# Side-chain replacements in a minibinder against a Mov34/MPN/PAD-1 family protein

The target is a Mov34/MPN/PAD-1 family protein from Cellulomonadaceae.

Target sequence: MTDTSPQSWTIVVPRLVLRGMLNEAAAGGCTLETGGILLGHDDEAGGSTRLTAAGAPGPHAVREPRFFLRDLNHARMLAAQAWAHDRSQWVGEWHTHPLGHPVPSELDLRSYTSHVHDPELGFRRFISVIVASTVTGELTLGGWAVDGNTVQVADVKVVE

Starting binder sequence: MELTFLYARRDEDLDYTVYEFRDDDGNIWRIIEFRDEKGRRFLIIIIIDVDDDGRPLEIEIIPL

A model of the two together, with the target as the first chain:
């Protein structure tokens, strides 16, 4: 039997990391996008990225109903702290889509493209977790993996 | 495969153009051409199944 289909990438989200994202989403007033960087470890052979932290947006982030831009200096500090603590690396980003779908916008896709193709950043892969909400507060997660040529749906696996 | 043009739009401030086509299966092809802040140009091709709440079937990035 020959497996001719590539396996989807898995984003492994410890429940503590998920709780951090959801707390930030709730604290943000539920109508403006929020987010931050994702820190963790890639396992290329296993086809997964295990998250260790989801960064907060930082004091100078730009937050709008359909747009989010992280505070770069804050993000750099978080990455340095994560590296010092457990050698976690910057592996991607997360953000919210209030009253939306867990699918990248045109602006999200441009951002993914710019990050994964930026030689100064060195990403072989850039992951994204989008937390979408409805008017009733129902939440859905979308995982996305960007490898320079494609943006693919990634499985989001919540673990303890 | 044949693509039927639907429309195009241009954003001069952000320097990108979006084209939409429909293919023979009824899917929408959205093609975004843009230039990033460093002047690099890209196409992003999104294939959307209109019968499935707009969830993309495929998203490809093509450096130009």
């Amino acid at each position: 039997m020959t497996d001719t289909s590539p396996q989807s990438w898995t984003i492994v989200v410890p429940r503590l990391v998920l709780r951090g994202m959801l707390n930030e989403a709730a604290a943000g007033g539920c109508t403006l996008e929020t987010g931050g960087i994702l820190l963790g470890h890639d396992d290329e052979a296993g086809g997964s990225t295990r998250l260790t932290a989801a960064g907060a947006p930082g004091p100078h982030a730009v937050r709008e109903p359909r747009f989010f831009l992280r505070d770069l200096n804050h993000a750099r500090m978080l990455a340095a702290q994560a590296w010092a603590h457990d050698r976690s690396q910057w592996v991607g980003e997360w953000h919210t889509h209030p009253l939306g779908h867990p699918v990248p916008s045109e602006l999200d896709l441009r951002s993914y493209t710019s990050h994964v193709h930026d030689p100064e950043l060195g990403f072989r892969r850039f992951i994204s977790v989008i937390v979408a909400s409805t008017v009733t507060g129902e939440l859905t997660l979308g995982g996305w993996a960007v490898d320079g040529n494609t943006v693919q749906v990634a499985d989001v696996k919540v673990v303890e | 495969m044949e693509l039927t043009f639907l429309y195009a739009r241009r954003d001069e401030d952000l320097d990108y153009t979006v084209y939409e086509f429909r293919d023979d299966d009824g899917n929408i092809w959205r093609i975004i051409e843009f230039r990033d802040e460093k002047g690099r140009r890209f196409l992003i091709i999104i294939i959307i199944d209109v019968d499935d709440d707009g969830r993309p079937l495929e998203i490809e990035i093509i450096p130009l």

All structures and binding outcomes below are computer predictions, not measurements.

## 1. Ile32Tyr, Glu60His and Pro63Tyr

The binder's Ile32, in strand 3, packs against target Glu106. In strand 5, Glu60 grazes target Asn149 and Thr150, and Pro63 grazes target His117.

This mutant comes out far behind the starting design in the prediction, with no reliable binding pose. The new rings may crowd the interface, but no single replacement can be blamed.

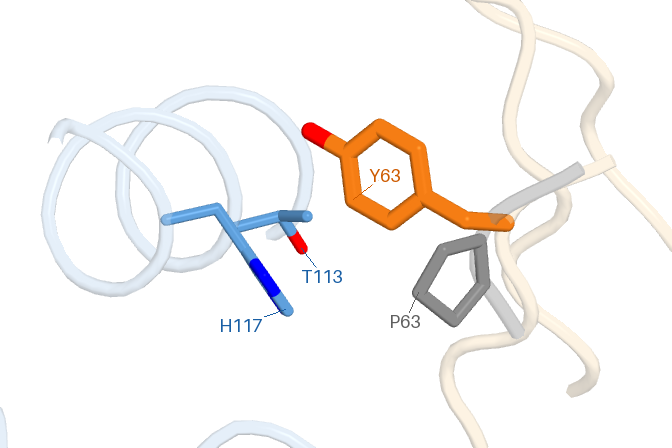
Binder Pro63Tyr near target Thr113 and His117, with the old side chain gray, the new one orange and target residues blue. These views use one predicted model apiece and draw its polar contacts as dashes; the description keeps to bonds found in a majority of the models.

## 2. Leu14Met, Arg40Gln and Phe42Leu

Binder Leu14, in strand 2, rests on target Leu107 and makes a backbone hydrogen bond to target Arg110. In strand 4, Arg40 hydrogen-bonds to the backbone of target His117 and lies against His117 and Asp118, while Phe42 covers target Thr113 and His117.

The prediction puts this mutant far behind, and its placement is uncertain. Shortening both strand 4 side chains plausibly weakens the hold around target His117, although the three effects cannot be separated.

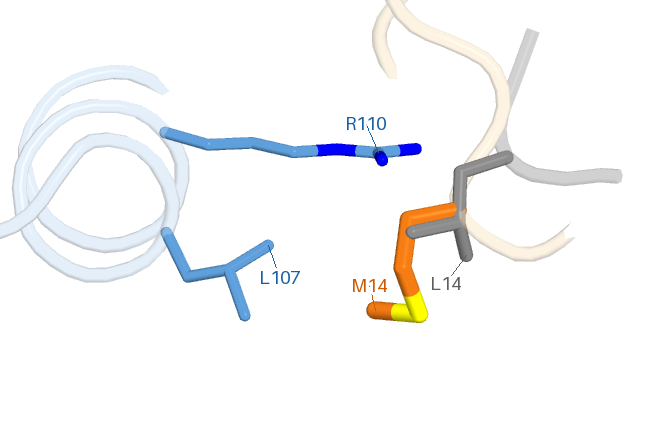
Binder Leu14Met with target Leu107 and Arg110.

## 3. Glu60Ile

Binder Glu60 lies in strand 5, in only light contact with target Asn149 and Thr150.

The mutant comes out ahead in the prediction and becomes the running best. Ile60 touches the same residues just as lightly, and binder Tyr16 now packs on target Arg110. The local contacts do not explain the gain. Isoleucine is β-branched and favors strands, so it may steady strand 5, which pairs with the target's backbone.

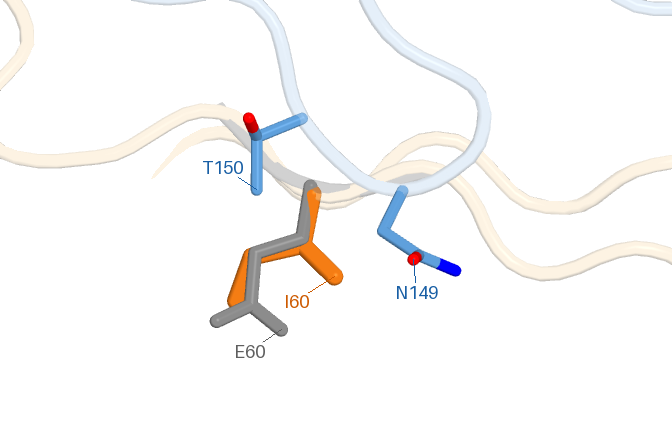
Binder Glu60Ile beside target Asn149 and Thr150.

## 4. Lys38Ser

From a binder loop, Lys38 forms salt bridges with target Asp118 and Glu120.

In the prediction, the mutant comes out about level with the running best, so lysine stays. Ser38 has no lasting contact with the target. The lost salt bridges apparently add little, as is common for charge pairs exposed to water.

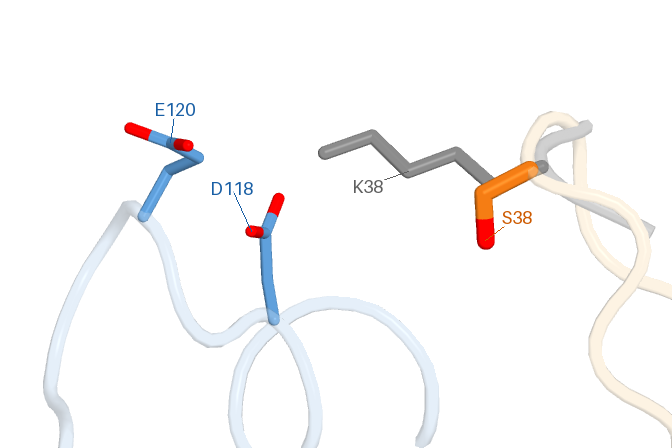
Binder Lys38Ser with target Asp118 and Glu120.

## 5. Ile59Lys

Binder Ile59, in strand 5, packs against target Leu109 and Val151, and its backbone hydrogen-bonds to that of Val151.

This one replacement leaves the design far behind in the prediction, without a dependable pose. Lysine probably brings a charge into a hydrophobic patch that cannot compensate for it, and may unsettle the strand pairing too.

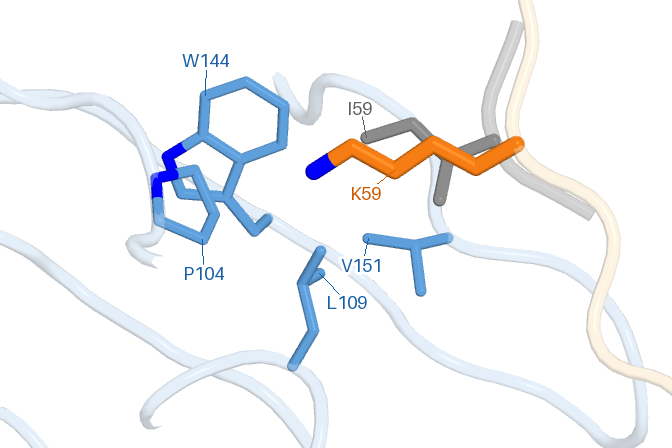
Binder Ile59Lys among target Pro104, Leu109, Trp144 and Val151.

## 6. Asp15Met, Tyr16Ala and Ile46Val

In binder strand 2, Asp15 has no steady target contact, while Tyr16 hydrogen-bonds to target Glu106 and packs on target Arg110. Ile46, in strand 4, sits against target Leu109.

Together the replacements come out ahead in the prediction, and all three enter the running best. Met15 brushes target Arg110, Ala16 makes no steady contact, and Val46 only grazes target Leu109.

Nearby, the backbone hydrogen bond to target Arg110 passes from binder Leu14 to binder Arg35. Leu14 gains packing on target Glu106, and binder Asp11 comes close to that same like-charged residue. Removing the tyrosine ring may let the sheet settle differently on the target helix, but the credit belongs to the set.

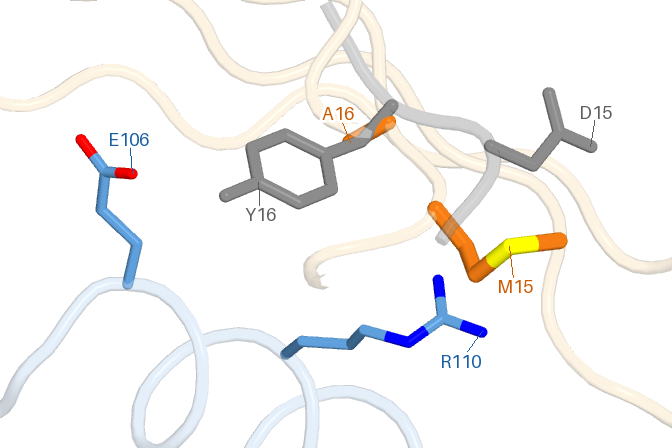
Binder Tyr16Ala and Asp15Met with target Glu106 and Arg110.

## 7. Phe34Trp and Phe42Asn

Binder Phe34, in strand 3, packs on target Arg110 and Thr113. Phe42, on the next strand, covers target Thr113 and His117.

The mutant falls far behind the running best in the prediction and finds no convincing pose. Tryptophan may be too bulky, and asparagine offers little nonpolar surface to the helix. Either could be responsible.

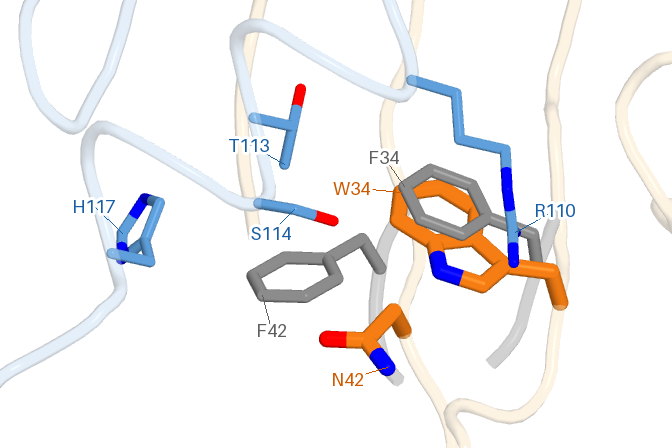
Binder Phe34Trp and Phe42Asn, laid onto the earlier design's pose, with target Arg110, Thr113, Ser114 and His117.

## 8. Arg40Asn, Ile59Thr and Pro63Asp

In the running best, binder Arg40 hydrogen-bonds to the backbone of target Ser114 and His117. Binder Ile59 packs on target Leu109 and Val151 and pairs with the latter's backbone, and binder Pro63 rests on target His117.

The predicted result is far behind, with no trustworthy pose. Threonine keeps isoleucine's branching but is smaller and polar, so the loss fits a need for hydrophobic packing at position 59. Asparagine's short reach or aspartate's charge could also contribute.

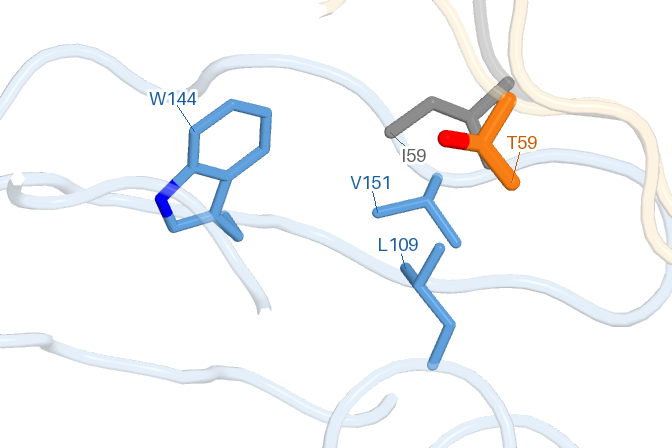
Binder Ile59Thr, laid onto the earlier design's pose, with target Leu109, Trp144 and Val151.

## 9. Asp52Asn

Asp52 sits in a binder loop and makes no steady contact with the target.

The mutant comes out even in the prediction and is not kept. Asn52 also stays clear of the target, although binder Arg40 picks up packing on target Asp118. A charge this far from the interface seems to matter little.

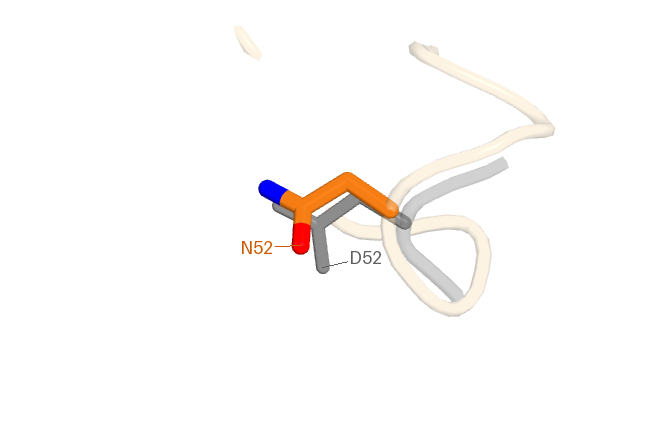
Binder Asp52Asn, with no target residue close enough to draw.

## 10. Phe42Asn and Pro63Ile

Binder Phe42 and Pro63 both lie against target His117, and Phe42 also touches target Thr113.

This pair comes out far behind in the prediction, and no pose is well supported. It shares Phe42Asn with mutant 7, which points toward the loss of the aromatic ring, though that replacement is not tested alone.

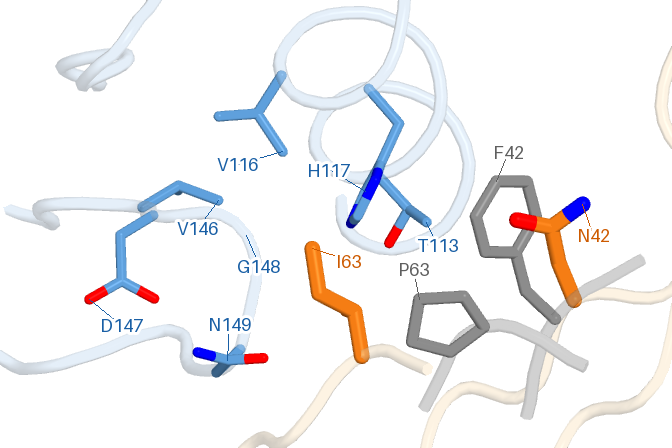
Binder Pro63Ile and Phe42Asn, laid onto the earlier design's pose, near target Thr113, Val116, His117 and Val146 to Asn149.

## 11. Phe34Ser and Phe42Val

Between them, the binder's two phenylalanines cover target Arg110, Thr113 and His117, along one face of a helix.

With both replaced, the design lands far behind in the prediction and lacks a credible pose. Serine and valine are probably too small to fill the space between sheet and helix, even though valine is hydrophobic.

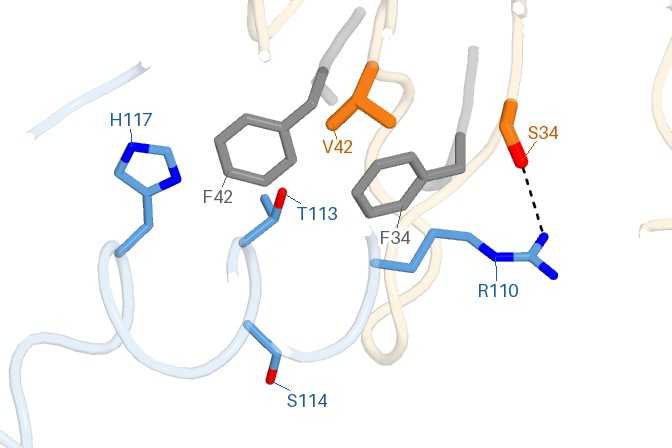
Binder Phe34Ser and Phe42Val with target Arg110, Thr113, Ser114 and His117.

## 12. Ile32Lys, Arg35Thr and Arg40Glu

Binder Ile32 packs on target Glu106, and binder Arg35, also in strand 3, makes a backbone hydrogen bond to target Arg110. Binder Arg40 bonds to the backbone of target Ser114 and His117.

The prediction ranks this mutant far behind and cannot place it with confidence. Glutamate cannot donate arginine's hydrogen bonds and would sit near the acidic target Asp118. Lysine at position 32 might pair with target Glu106, but any such benefit fails to rescue the combination.

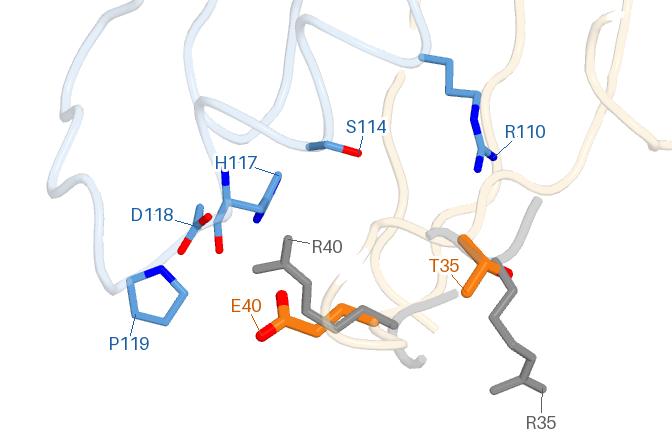
Binder Arg40Glu and Arg35Thr, laid onto the earlier design's pose, with target Arg110, Ser114, His117, Asp118 and Pro119.

## 13. Arg55Lys

Binder Arg55, in a loop, brushes target Val103 and Val153.

The mutant comes out roughly level in the prediction, leaving the running best unchanged. Lys55 keeps the charge but has no steady target contact, suggesting that arginine's light touch is dispensable.

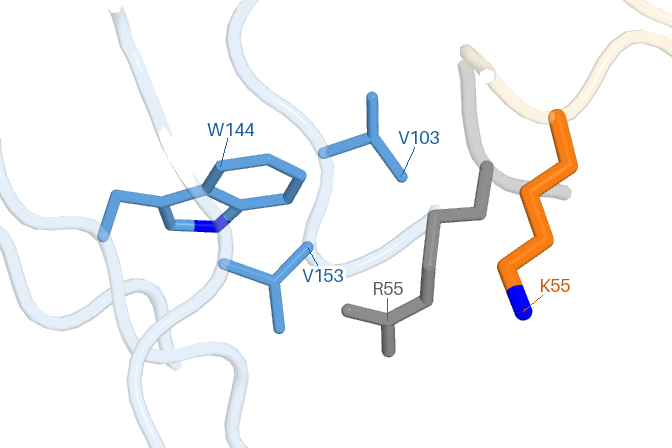
Binder Arg55Lys near target Val103, Trp144 and Val153.

## 14. Asp24Glu

Binder Asp24 is a loop residue with no lasting target contact.

The prediction puts the mutant neither ahead nor behind, and aspartate is retained. Glu24 makes no steady contact either, while binder Arg40 gains packing on target Asp118. Lengthening a remote acidic side chain probably changes little that the target can sense.

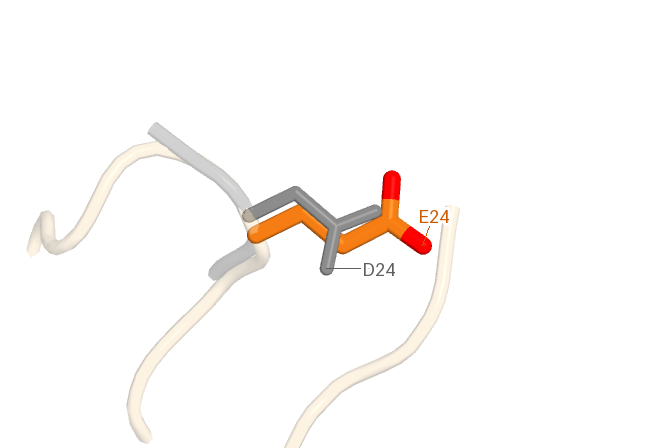
Binder Asp24Glu, with no target residue within drawing range.

## 15. Phe34Leu and Arg35Ile

In binder strand 3, Phe34 packs on target Arg110 and Thr113, and Arg35 makes a backbone hydrogen bond to that arginine.

This mutant comes out behind in the prediction, though less severely than the others that alter Phe34. Leu34 still packs on target Arg110 but loses Thr113. Ile35 preserves the backbone bond, and binder Leu14 regains its own to target Arg110. Reduced coverage of the helix is a likely cause, but an effect of Ile35 cannot be excluded.

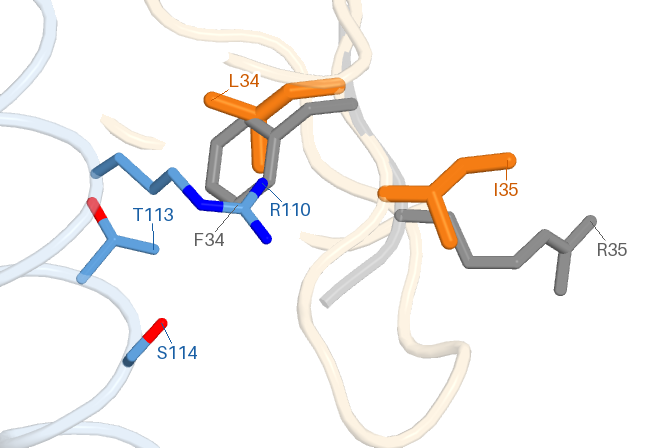
Binder Phe34Leu and Arg35Ile with target Arg110, Thr113 and Ser114.

## 16. Leu14Gly and Arg55Lys

Binder Leu14 packs on target Glu106 and Leu107, while binder Arg55 lightly touches target Val103 and Val153.

The mutant comes out ahead in the prediction, and both replacements are carried forward. Gly14 just touches target Arg110, and Lys55 grazes target Val103. Since Arg55Lys alone makes little difference, Leu14Gly is the likelier source of the gain.

Binder strand 1 now engages differently. Tyr7 hydrogen-bonds to target Glu106, and Asp11 leaves that residue for a salt bridge with target Arg110. In exchange, binder Arg9 approaches the like charge of Arg110, binder Arg30 loses a salt bridge to Glu106, and binder Arg35 loses its backbone bond to Arg110. Removing the leucine side chain may make room for a better overall match of charges.

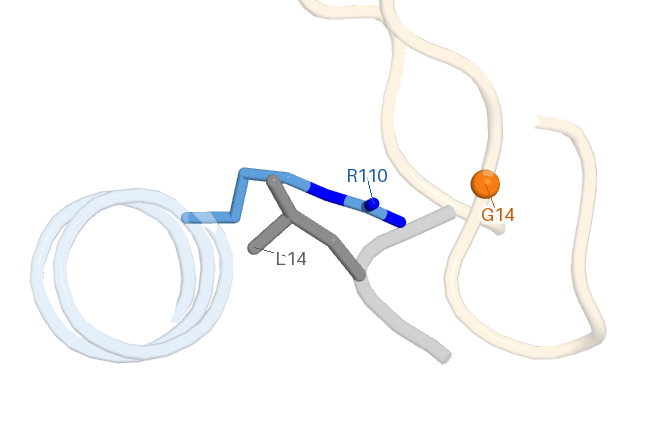
Binder Leu14Gly with target Arg110, the old binder laid onto the new pose.

## What the predictions favor

The best design overall is mutant 16, which carries Leu14Gly, Asp15Met, Tyr16Ala, Ile46Val, Arg55Lys and Glu60Ile. It comes out far ahead of the starting design in the prediction, with a confidently modelled interface.

Final binder sequence: MELTFLYARRDEDGMATVYEFRDDDGNIWRIIEFRDEKGRRFLIIVIIDVDDDGKPLEIIIIPL

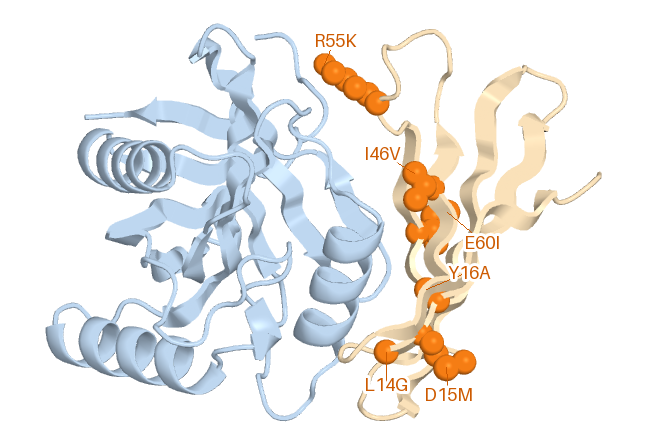
The final complex, with the target pale blue, the binder pale orange and side chains that differ from the start as orange spheres.

The predictions favor a binder sheet that covers the target helix from Glu106 to His117 and pairs its edge with the target's backbone. Binder Ile59 and Ile61 make that pairing, with target Val151 and Asn149 respectively. Position 59 gives the clearest evidence for a hydrophobic side chain, and isoleucine is preferred to glutamate at position 60. Binder Ile44 on target Leu109 and binder Pro56 on target Val103 and Trp144 extend the nonpolar surface, though neither is varied.

Along the helix, the predictions favor phenylalanine at binder positions 34 and 42 and a long hydrogen-bond donor, arginine, at 40, with Ile32 and Pro63 retained. This evidence comes from combined replacements. Small residues at binder positions 14 and 16 appear to suit the region around target Glu106 and Arg110, where binder Tyr7 and Arg9 meet the glutamate and binder Asp11 meets the arginine.

Binder positions 24, 38, 52 and 55 tolerate the replacements tried. The changes to avoid, on these predictions, are a charged or polar side chain at binder position 59 and combinations that strip away the two phenylalanines or Arg40.